The target is a DUF6984 domain-containing protein from Tenacibaculum.

Target sequence: MIREIREEEKKLIAHIVKDEIEIPKFIRELKDGGMGSISFDLNKKSIRYESLFNAEFIDSDGLLVDIELTIDEQGNLFEFDFFKVDFNKLINYPKYENLTITKCNI

Starting nanobody, numbered sequentially along the chain: QVQLVESGGGLVQPRGSLRLSCAASGFTISDRPMSWYRQAPGKEREMVSTIVGLDGVTNYSDSVKGRFTISRDNAKNTVYLHMNSLKPEDTAVYYCNAGPSYTRPWGQGTQVTVSS

Predicted starting complex, target first:
Amino acid sequence: MIREIREEEKKLIAHIVKDEIEIPKFIRELKDGGMGSISFDLNKKSIRYESLFNAEFIDSDGLLVDIELTIDEQGNLFEFDFFKVDFNKLINYPKYENLTITKCNI
Amino acid sequence: QVQLVESGGGLVQPRGSLRLSCAASGFTISDRPMSWYRQAPGKEREMVSTIVGLDGVTNYSDSVKGRFTISRDNAKNTVYLHMNSLKPEDTAVYYCNAGPSYTRPWGQGTQVTVSS
Repeated sequence: MIREIREEEKKLIAHIVKDEIEIPKFIRELKDGGMGSISFDLNKKSIRYESLFNAEFIDSDGLLVDIELTIDEQGNLFEFDFFKVDFNKLINYPKYENLTITKCNI
Repeated sequence: QVQLVESGGGLVQPRGSLRLSCAASGFTISDRPMSWYRQAPGKEREMVSTIVGLDGVTNYSDSVKGRFTISRDNAKNTVYLHMNSLKPEDTAVYYCNAGPSYTRPWGQGTQVTVSS
């Protein structure tokens, strides 16, 4: 489902990329069972290039969630992936201060 | 290019054991959640196990909990599924995956067959 990016999504990504990479207005929700993954590749024509940012946080049910922000071969945002350890829905969308950062190349 | 290659499947008797391997290239496995899925004939693909994060936090589906163990060897960039006390209902093609794999194709997997 293609939709406008939510404010909580935009705010988190903006903290990650600051002014270095444009954040698109529209995204595609990914079928991940409600874990929160989104794609910026609306036409499915881009090619994933590399990971810019990896982190993890603890959801409000105490379960670990892994996140990854990637770019395509042209340096545009590609995908923002969430992976909750039990595959269940994300309960609370994280704020930047809740993240334990494991990789940041921005 | 990211690649995941599953191996180690085979024919095994009930209550037997197998170790599956998932060799990764093009990324570092400790940077991504890694998981095993399986698909039996006529069934939907289902999650089996996952390993996530710096400390390697693991999770298992109820059907395999206590029998299967996921692990990783970061030096070999390889994820394992140690399968014990195998049952005929564990018969399936087993796939590994690197986190949410919404943009990557599934591999061919490795067949596990538990004889009755």

All structures here are modeled, and every effect on binding is a prediction rather than a measurement.

The first candidate carries P33S, which is expected to weaken the complex. In the parent sequence, this CDR1 proline rests against target D66 and F83. The variant has no reliable pose, but a small, polar serine plausibly gives up both the nonpolar contact and the rigidity of the proline ring.

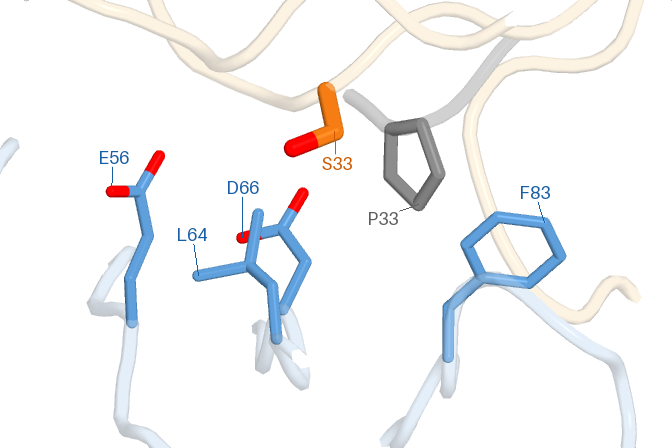
P33S near target D66 and F83, with the old side chain in gray, the new one in orange and target residues in blue. Only one of the repeated predictions is pictured each time, with dashes for its possible hydrogen bonds; the text follows the consensus of the predictions, so the two can differ.

Given V52Y+N59D+Y102W+T103V, the model expects diminished binding. In the parent, CDR2 residue V52 sits against target L64, F83 and V85, and N59 hydrogen-bonds to the target V85 backbone. In CDR3, Y102 lies on target K31 and D32, while T103 grazes E79. Larger rings may crowd these sites, but without a dependable pose no single swap can be blamed.

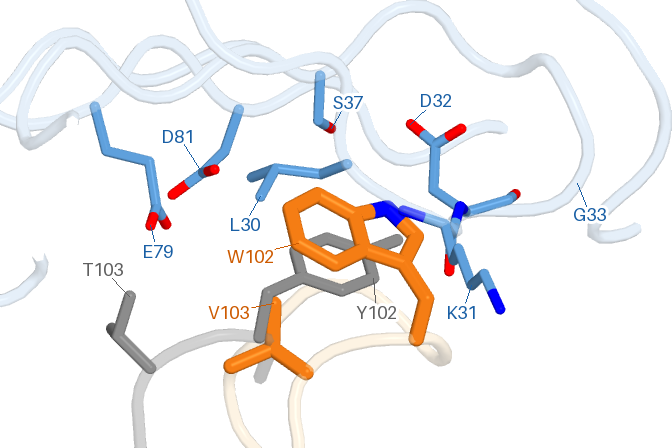
Y102W+T103V near target K31, D32 and E79, with the variant laid onto the parent's pose.

The D31H+N59D variant's predicted affinity sinks below that of the parent sequence. Binder D31, in CDR1, only brushes target N54 and D66. Binder N59 lies against target D86, so an aspartate here could bring like charges together. That remains a guess, since the model cannot place this variant with confidence.

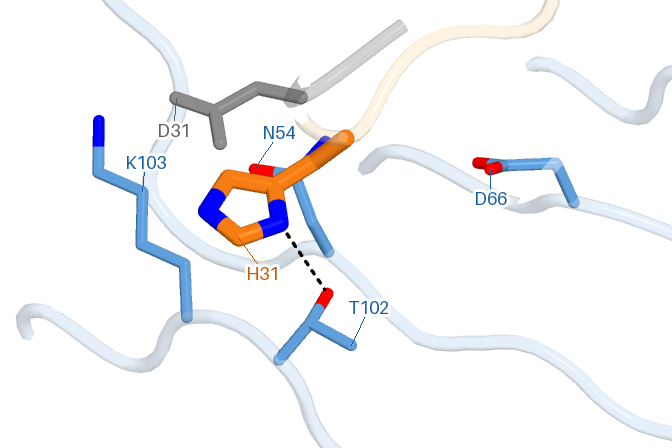
D31H near target N54, D66 and K103.

For D31T+T50L, computed affinity falls relative to the parent sequence. The CDR2 threonine at 50 meets a hydrophobic patch made of target F83, V85 and F87. Leucine suits such a surface in principle, though its shape may not. No trustworthy pose emerges, and its effect cannot be separated from the swap at 31.

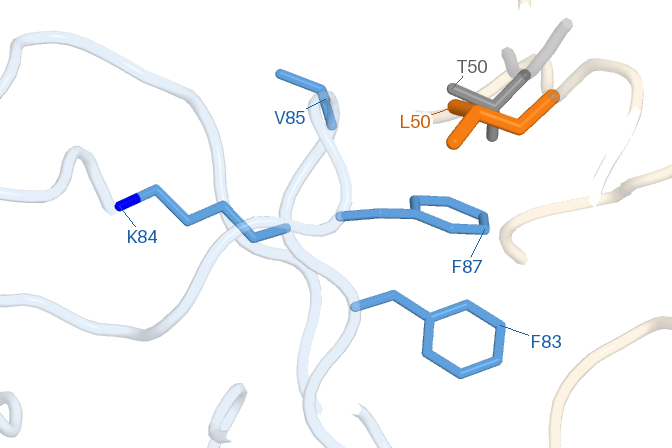
T50L beside target F83, V85 and F87.

The pair V52L+G53Y is expected to weaken the complex. Both swaps add bulk to CDR2, where V52 already fits against target L64, F83 and V85, and G53 skims target E56. The loop may lack room, although the pose is too uncertain to show a clash.

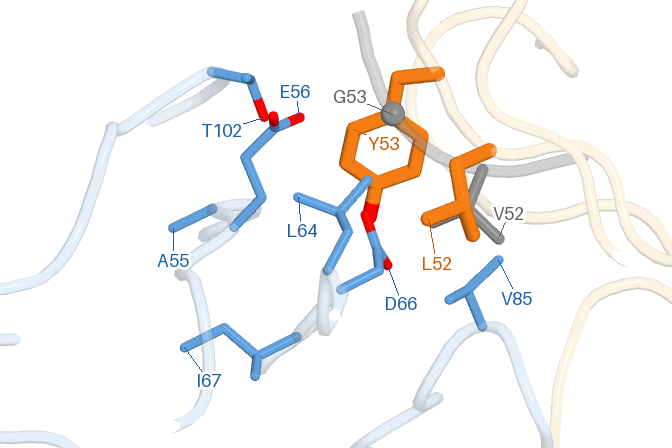
V52L+G53Y near target E56, L64 and V85, with the variant laid onto the parent's pose.

With S35Y+N59K, the model expects diminished binding. Binder S35, in CDR1, scarcely reaches target F83 and F87, and tyrosine demands far more space. Lysine could complement target D86, but it replaces the amide that bonds to the V85 backbone. No settled pose is available to distinguish these effects.

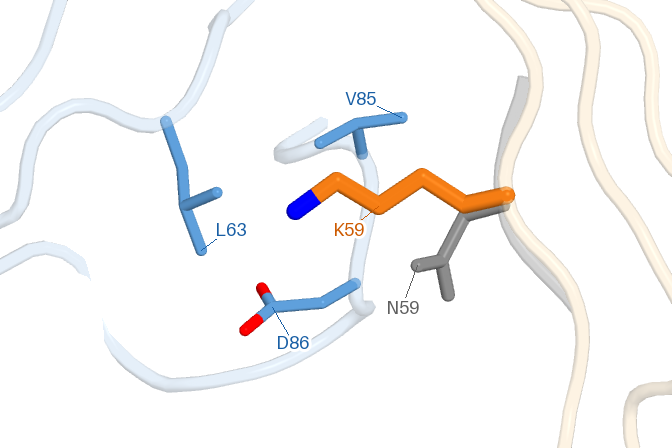
N59K near target V85 and D86, with the variant laid onto the parent's pose.

The L54I+S101T+T103S+R104Y variant's predicted affinity rises above that of the parent sequence. In CDR3, R104 had placed a positive charge near target R48, whereas Y104 hydrogen-bonds to that arginine. S103 turns a glancing contact with target E79 into a hydrogen bond, and position 101 makes no steady contact either way. In CDR2, I54 gains a backbone hydrogen bond to target E56 and leans on target T102. Relief of repulsion is an attractive explanation, but the credit belongs to the group, which is carried forward as the parent sequence.

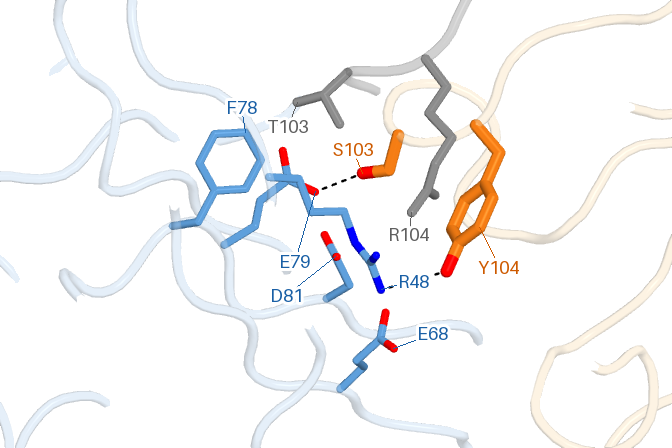
R104Y+T103S near target R48, E79 and D81.

For Y102K, computed affinity stays about level. The parent's tyrosine now rests on target L30. Lysine keeps that contact, reaches target D32, and hydrogen-bonds to target S37 and the F82 backbone. Elsewhere, binder R32 loses a salt bridge to target D66 and sits near the like charge of target R48. Gains and losses may cancel, and the tyrosine stays.

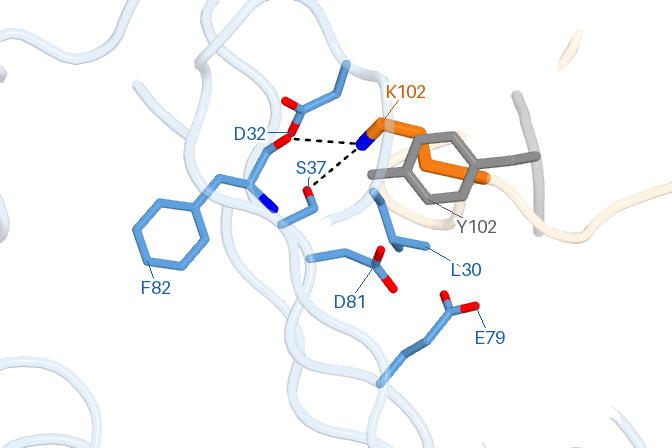
Y102K among target L30, D32, S37 and F82.

S35I is expected to leave the complex essentially unchanged. Isoleucine settles against target F83 and F87, which serine hardly reached, but binder T50 loses its contact with target V85. The added packing brings no clear net benefit, and the swap is not kept.

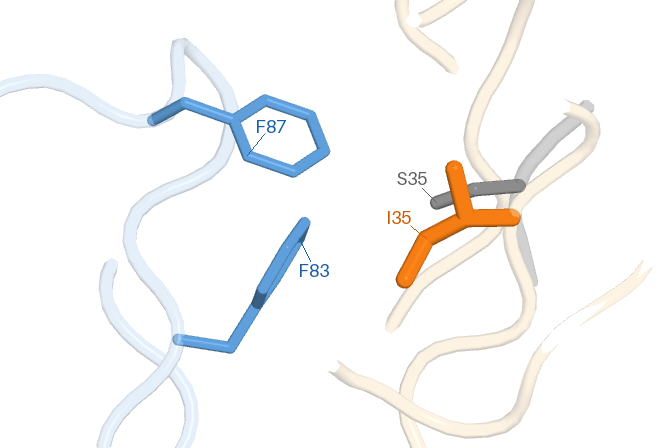
S35I beside target F83 and F87.

Given Y102E, the model expects greatly improved binding. Glutamate retains the tyrosine's contact with target L30 and forms salt bridges with target R28 and K44. These apparently outweigh the nearby negative charge of target E79. Lysine gave no gain here, which suggests that the sign of the charge matters. Binder D31 also gains a backbone hydrogen bond to target N54. This candidate becomes the parent sequence.

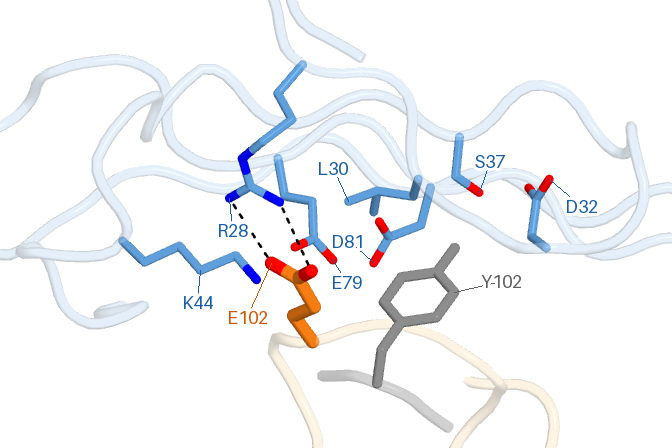
Y102E near target R28, L30, K44 and E79.

The I29V+T50F variant's predicted affinity stays about level with that of the parent sequence. Binder position 29, in CDR1, has no steady target contact before or after. T50 touches only target F83 in this parent, while phenylalanine spans F83, V85 and F87. However, binder Y37 loses contact with F87, and binder R32 with target D81. The pair is not carried forward.

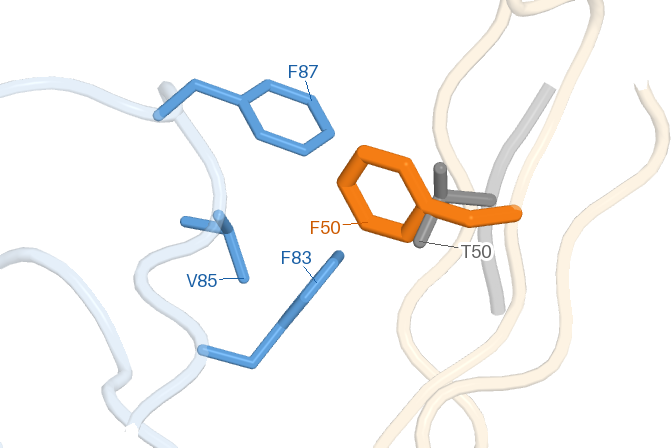
T50F against target F83, V85 and F87.

For D31S+V52Q+I54N+E102L, computed affinity falls sharply. The swaps remove the charges that pair binder D31 with target K103 and binder E102 with target R28 and K44. They also put polar amides in place of V52, which lies on target F83 and V85, and I54, whose backbone bonds to target E56. Any of these could contribute, and the model finds no convincing pose.

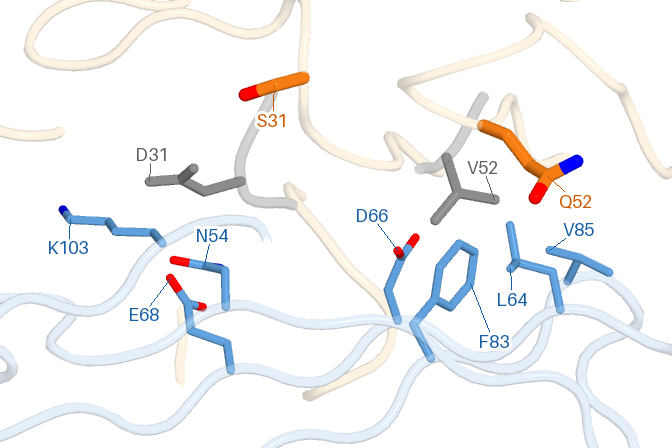
V52Q+D31S near target N54, F83, V85 and K103.

Y104N is expected to weaken the complex greatly. The parent's tyrosine lies against target R48 and hydrogen-bonds to both R48 and E68, whereas asparagine makes no lasting contact. Hydrogen-bonding ability alone therefore seems insufficient. The site appears to need the reach and flat face of the ring, without the positive charge of the original arginine.

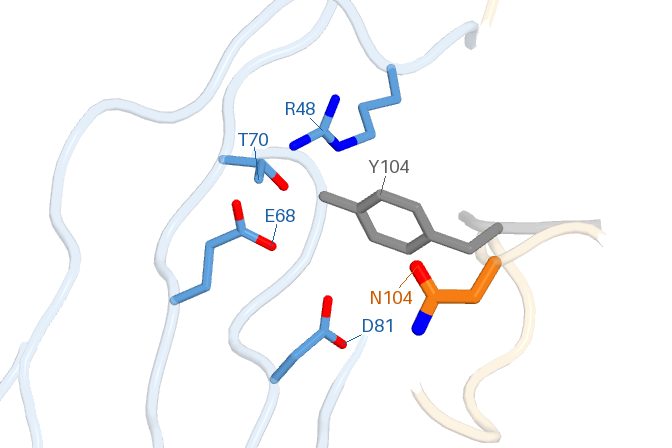
Y104N near target R48, E68 and D81.

With G26S+D31F, the model expects greatly diminished binding. In the parent's CDR1, the G26 backbone hydrogen-bonds to target R48, while D31 engages target N54 and forms a salt bridge with K103. Neither replacement holds a steady contact, and binder R32 loses its salt bridge to target D81. This polar edge of the interface seems to loosen, through either swap or both.

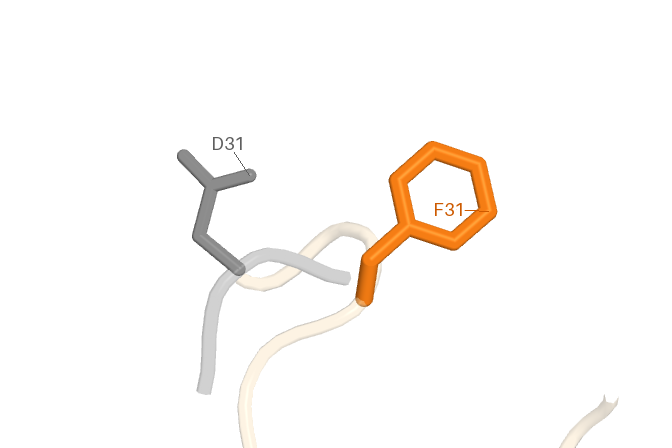
D31F, with the old binder laid onto the new pose and no target residue close enough to be drawn.

The T50F+D55E variant's predicted affinity rises above that of the parent sequence. Phenylalanine again extends the contact from target F83 to V85 and F87, and binder P33, I54 and P100 gain contacts with target D66, T100 and D81, respectively. Position 55, in CDR2, makes no steady contact as either acid. Since T50F gave no gain alongside I29V, the accompanying swap may matter, for reasons the contacts do not reveal. Both swaps enter the parent sequence.

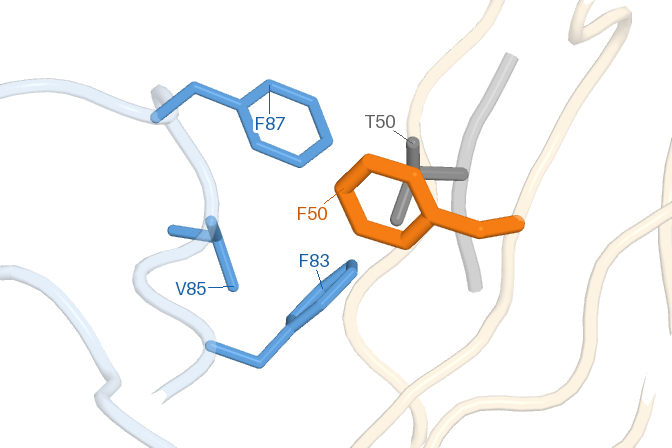
T50F beside target F83, V85 and F87.

For R32Y, computed affinity falls sharply. This CDR1 arginine forms a salt bridge with target E68, and in earlier models it also paired with target D66 or D81. The variant lacks a reliable pose, but a neutral ring is probably a poor substitute for a flexible positive side chain facing these acidic strand residues.

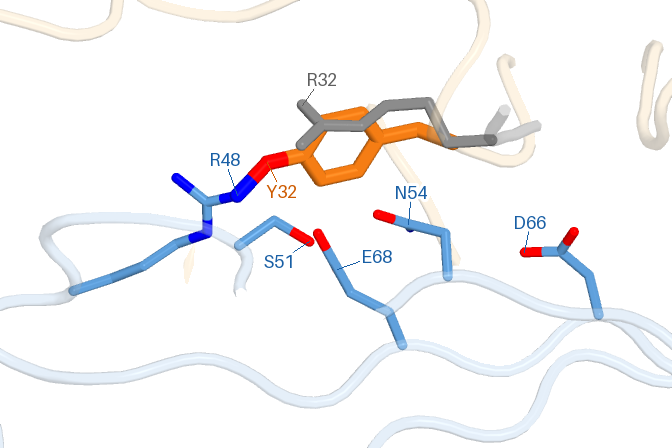
R32Y near target R48, D66 and E68.

The combination D31L+P33L+V52A+P100E is expected to weaken the complex greatly. In the parent, D31 engages target N54, while P33, V52 and the CDR3 residue P100 all bear on target F83. The swaps disturb that cluster and introduce a glutamate at a position next to target D81. With no credible pose, their separate effects are unknown.

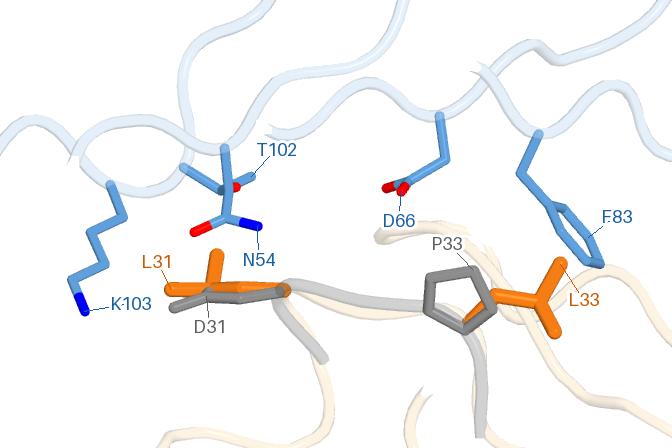
P33L+D31L near target N54, D66 and F83, with the variant laid onto the parent's pose.

Given F50L, the model expects greatly diminished binding. Leucine still touches target F83 and F87 but no longer reaches V85, and binder V52 slips off F83. This single swap suggests that hydrophobicity is not enough, and that the broader aromatic ring covers the patch better than leucine does.

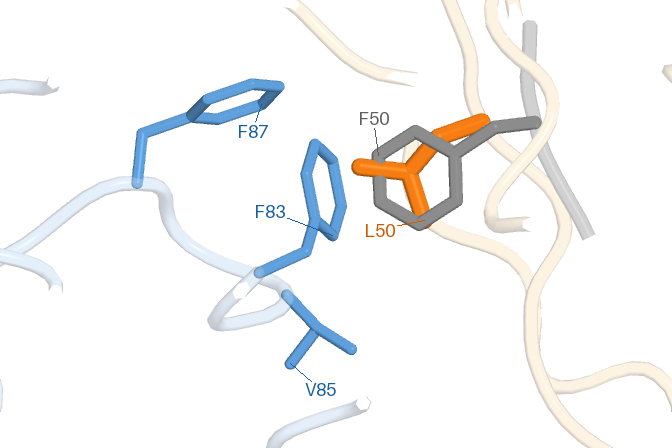
F50L against target F83, V85 and F87.

The P33R+G53N+V57T+P100T variant's predicted affinity sinks far below that of the parent sequence. The binder adopts a different pose, in which R33 touches target F83 and forms salt bridges with D66 and D81. In CDR2, T57 loses valine's contacts with target L64 and V85, and N53 loses glycine's faint ones. T100 only grazes target S37 and D81, where proline had rested on D81 and F83. The new salt bridges apparently cannot repay the lost packing.

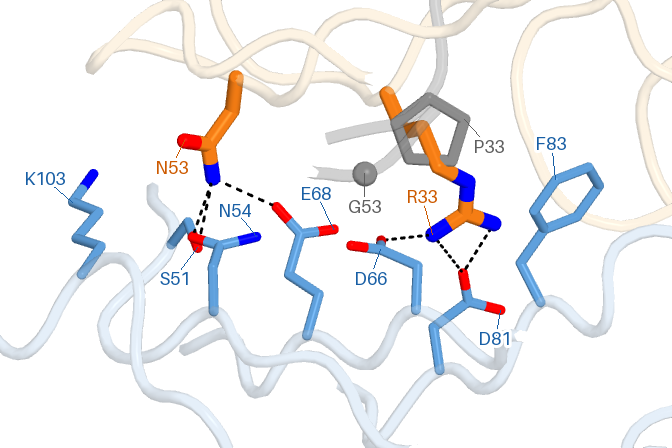
P33R+G53N near target D66, D81 and F83.

The best design is the candidate that introduced T50F+D55E. It carries T50F+L54I+D55E+S101T+Y102E+T103S+R104Y, has a confidently modeled interface, and is predicted to bind far better than the starting nanobody.

Final sequence: QVQLVESGGGLVQPRGSLRLSCAASGFTISDRPMSWYRQAPGKEREMVSFIVGIEGVTNYSDSVKGRFTISRDNAKNTVYLHMNSLKPEDTAVYYCNAGPTESYPWGQGTQVTVSS

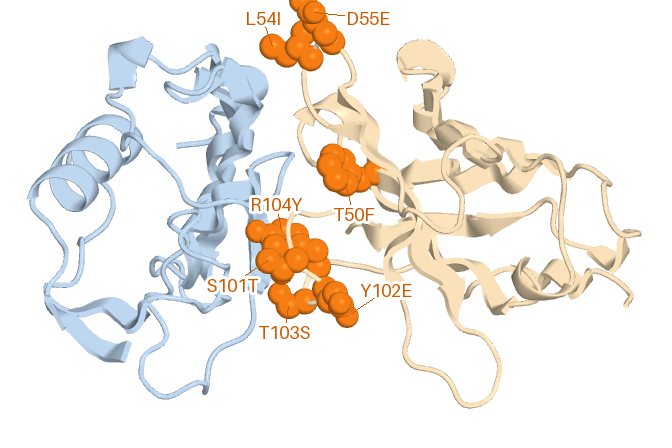
The final complex, with the target in pale blue, the binder in pale orange and side chains that differ from the start as orange spheres.

The predictions favor a binder that covers the target's hydrophobic patch, from L64 and F83 on the strands to V85 and F87 in a loop. Phenylalanine at binder position 50 spans much of it, supported by framework M47 and the compact nonpolar residues P33, V52, V57 and P100. Alongside, binder I54 lies against target E56, T100 and T102.

Around this patch, the predictions favor matched polar chemistry: binder R32 facing target E68, D31 against target N54, and S103 and Y104 engaging target R48, with the tyrosine also reaching E68 and D81. Glutamate is preferred at 102, probably for its attraction to target R28 and K44, although those salt bridges do not persist in the final model.

The clearest swaps to avoid are serine at 33, tyrosine at 32, leucine in place of phenylalanine at 50 and asparagine at 104. Changes at 31, 52, 53, 59 and 100 also accompany weaker predicted binding, though none is tested alone. Extra contacts, as with I35 or K102, bring no predicted gain when others are lost in exchange.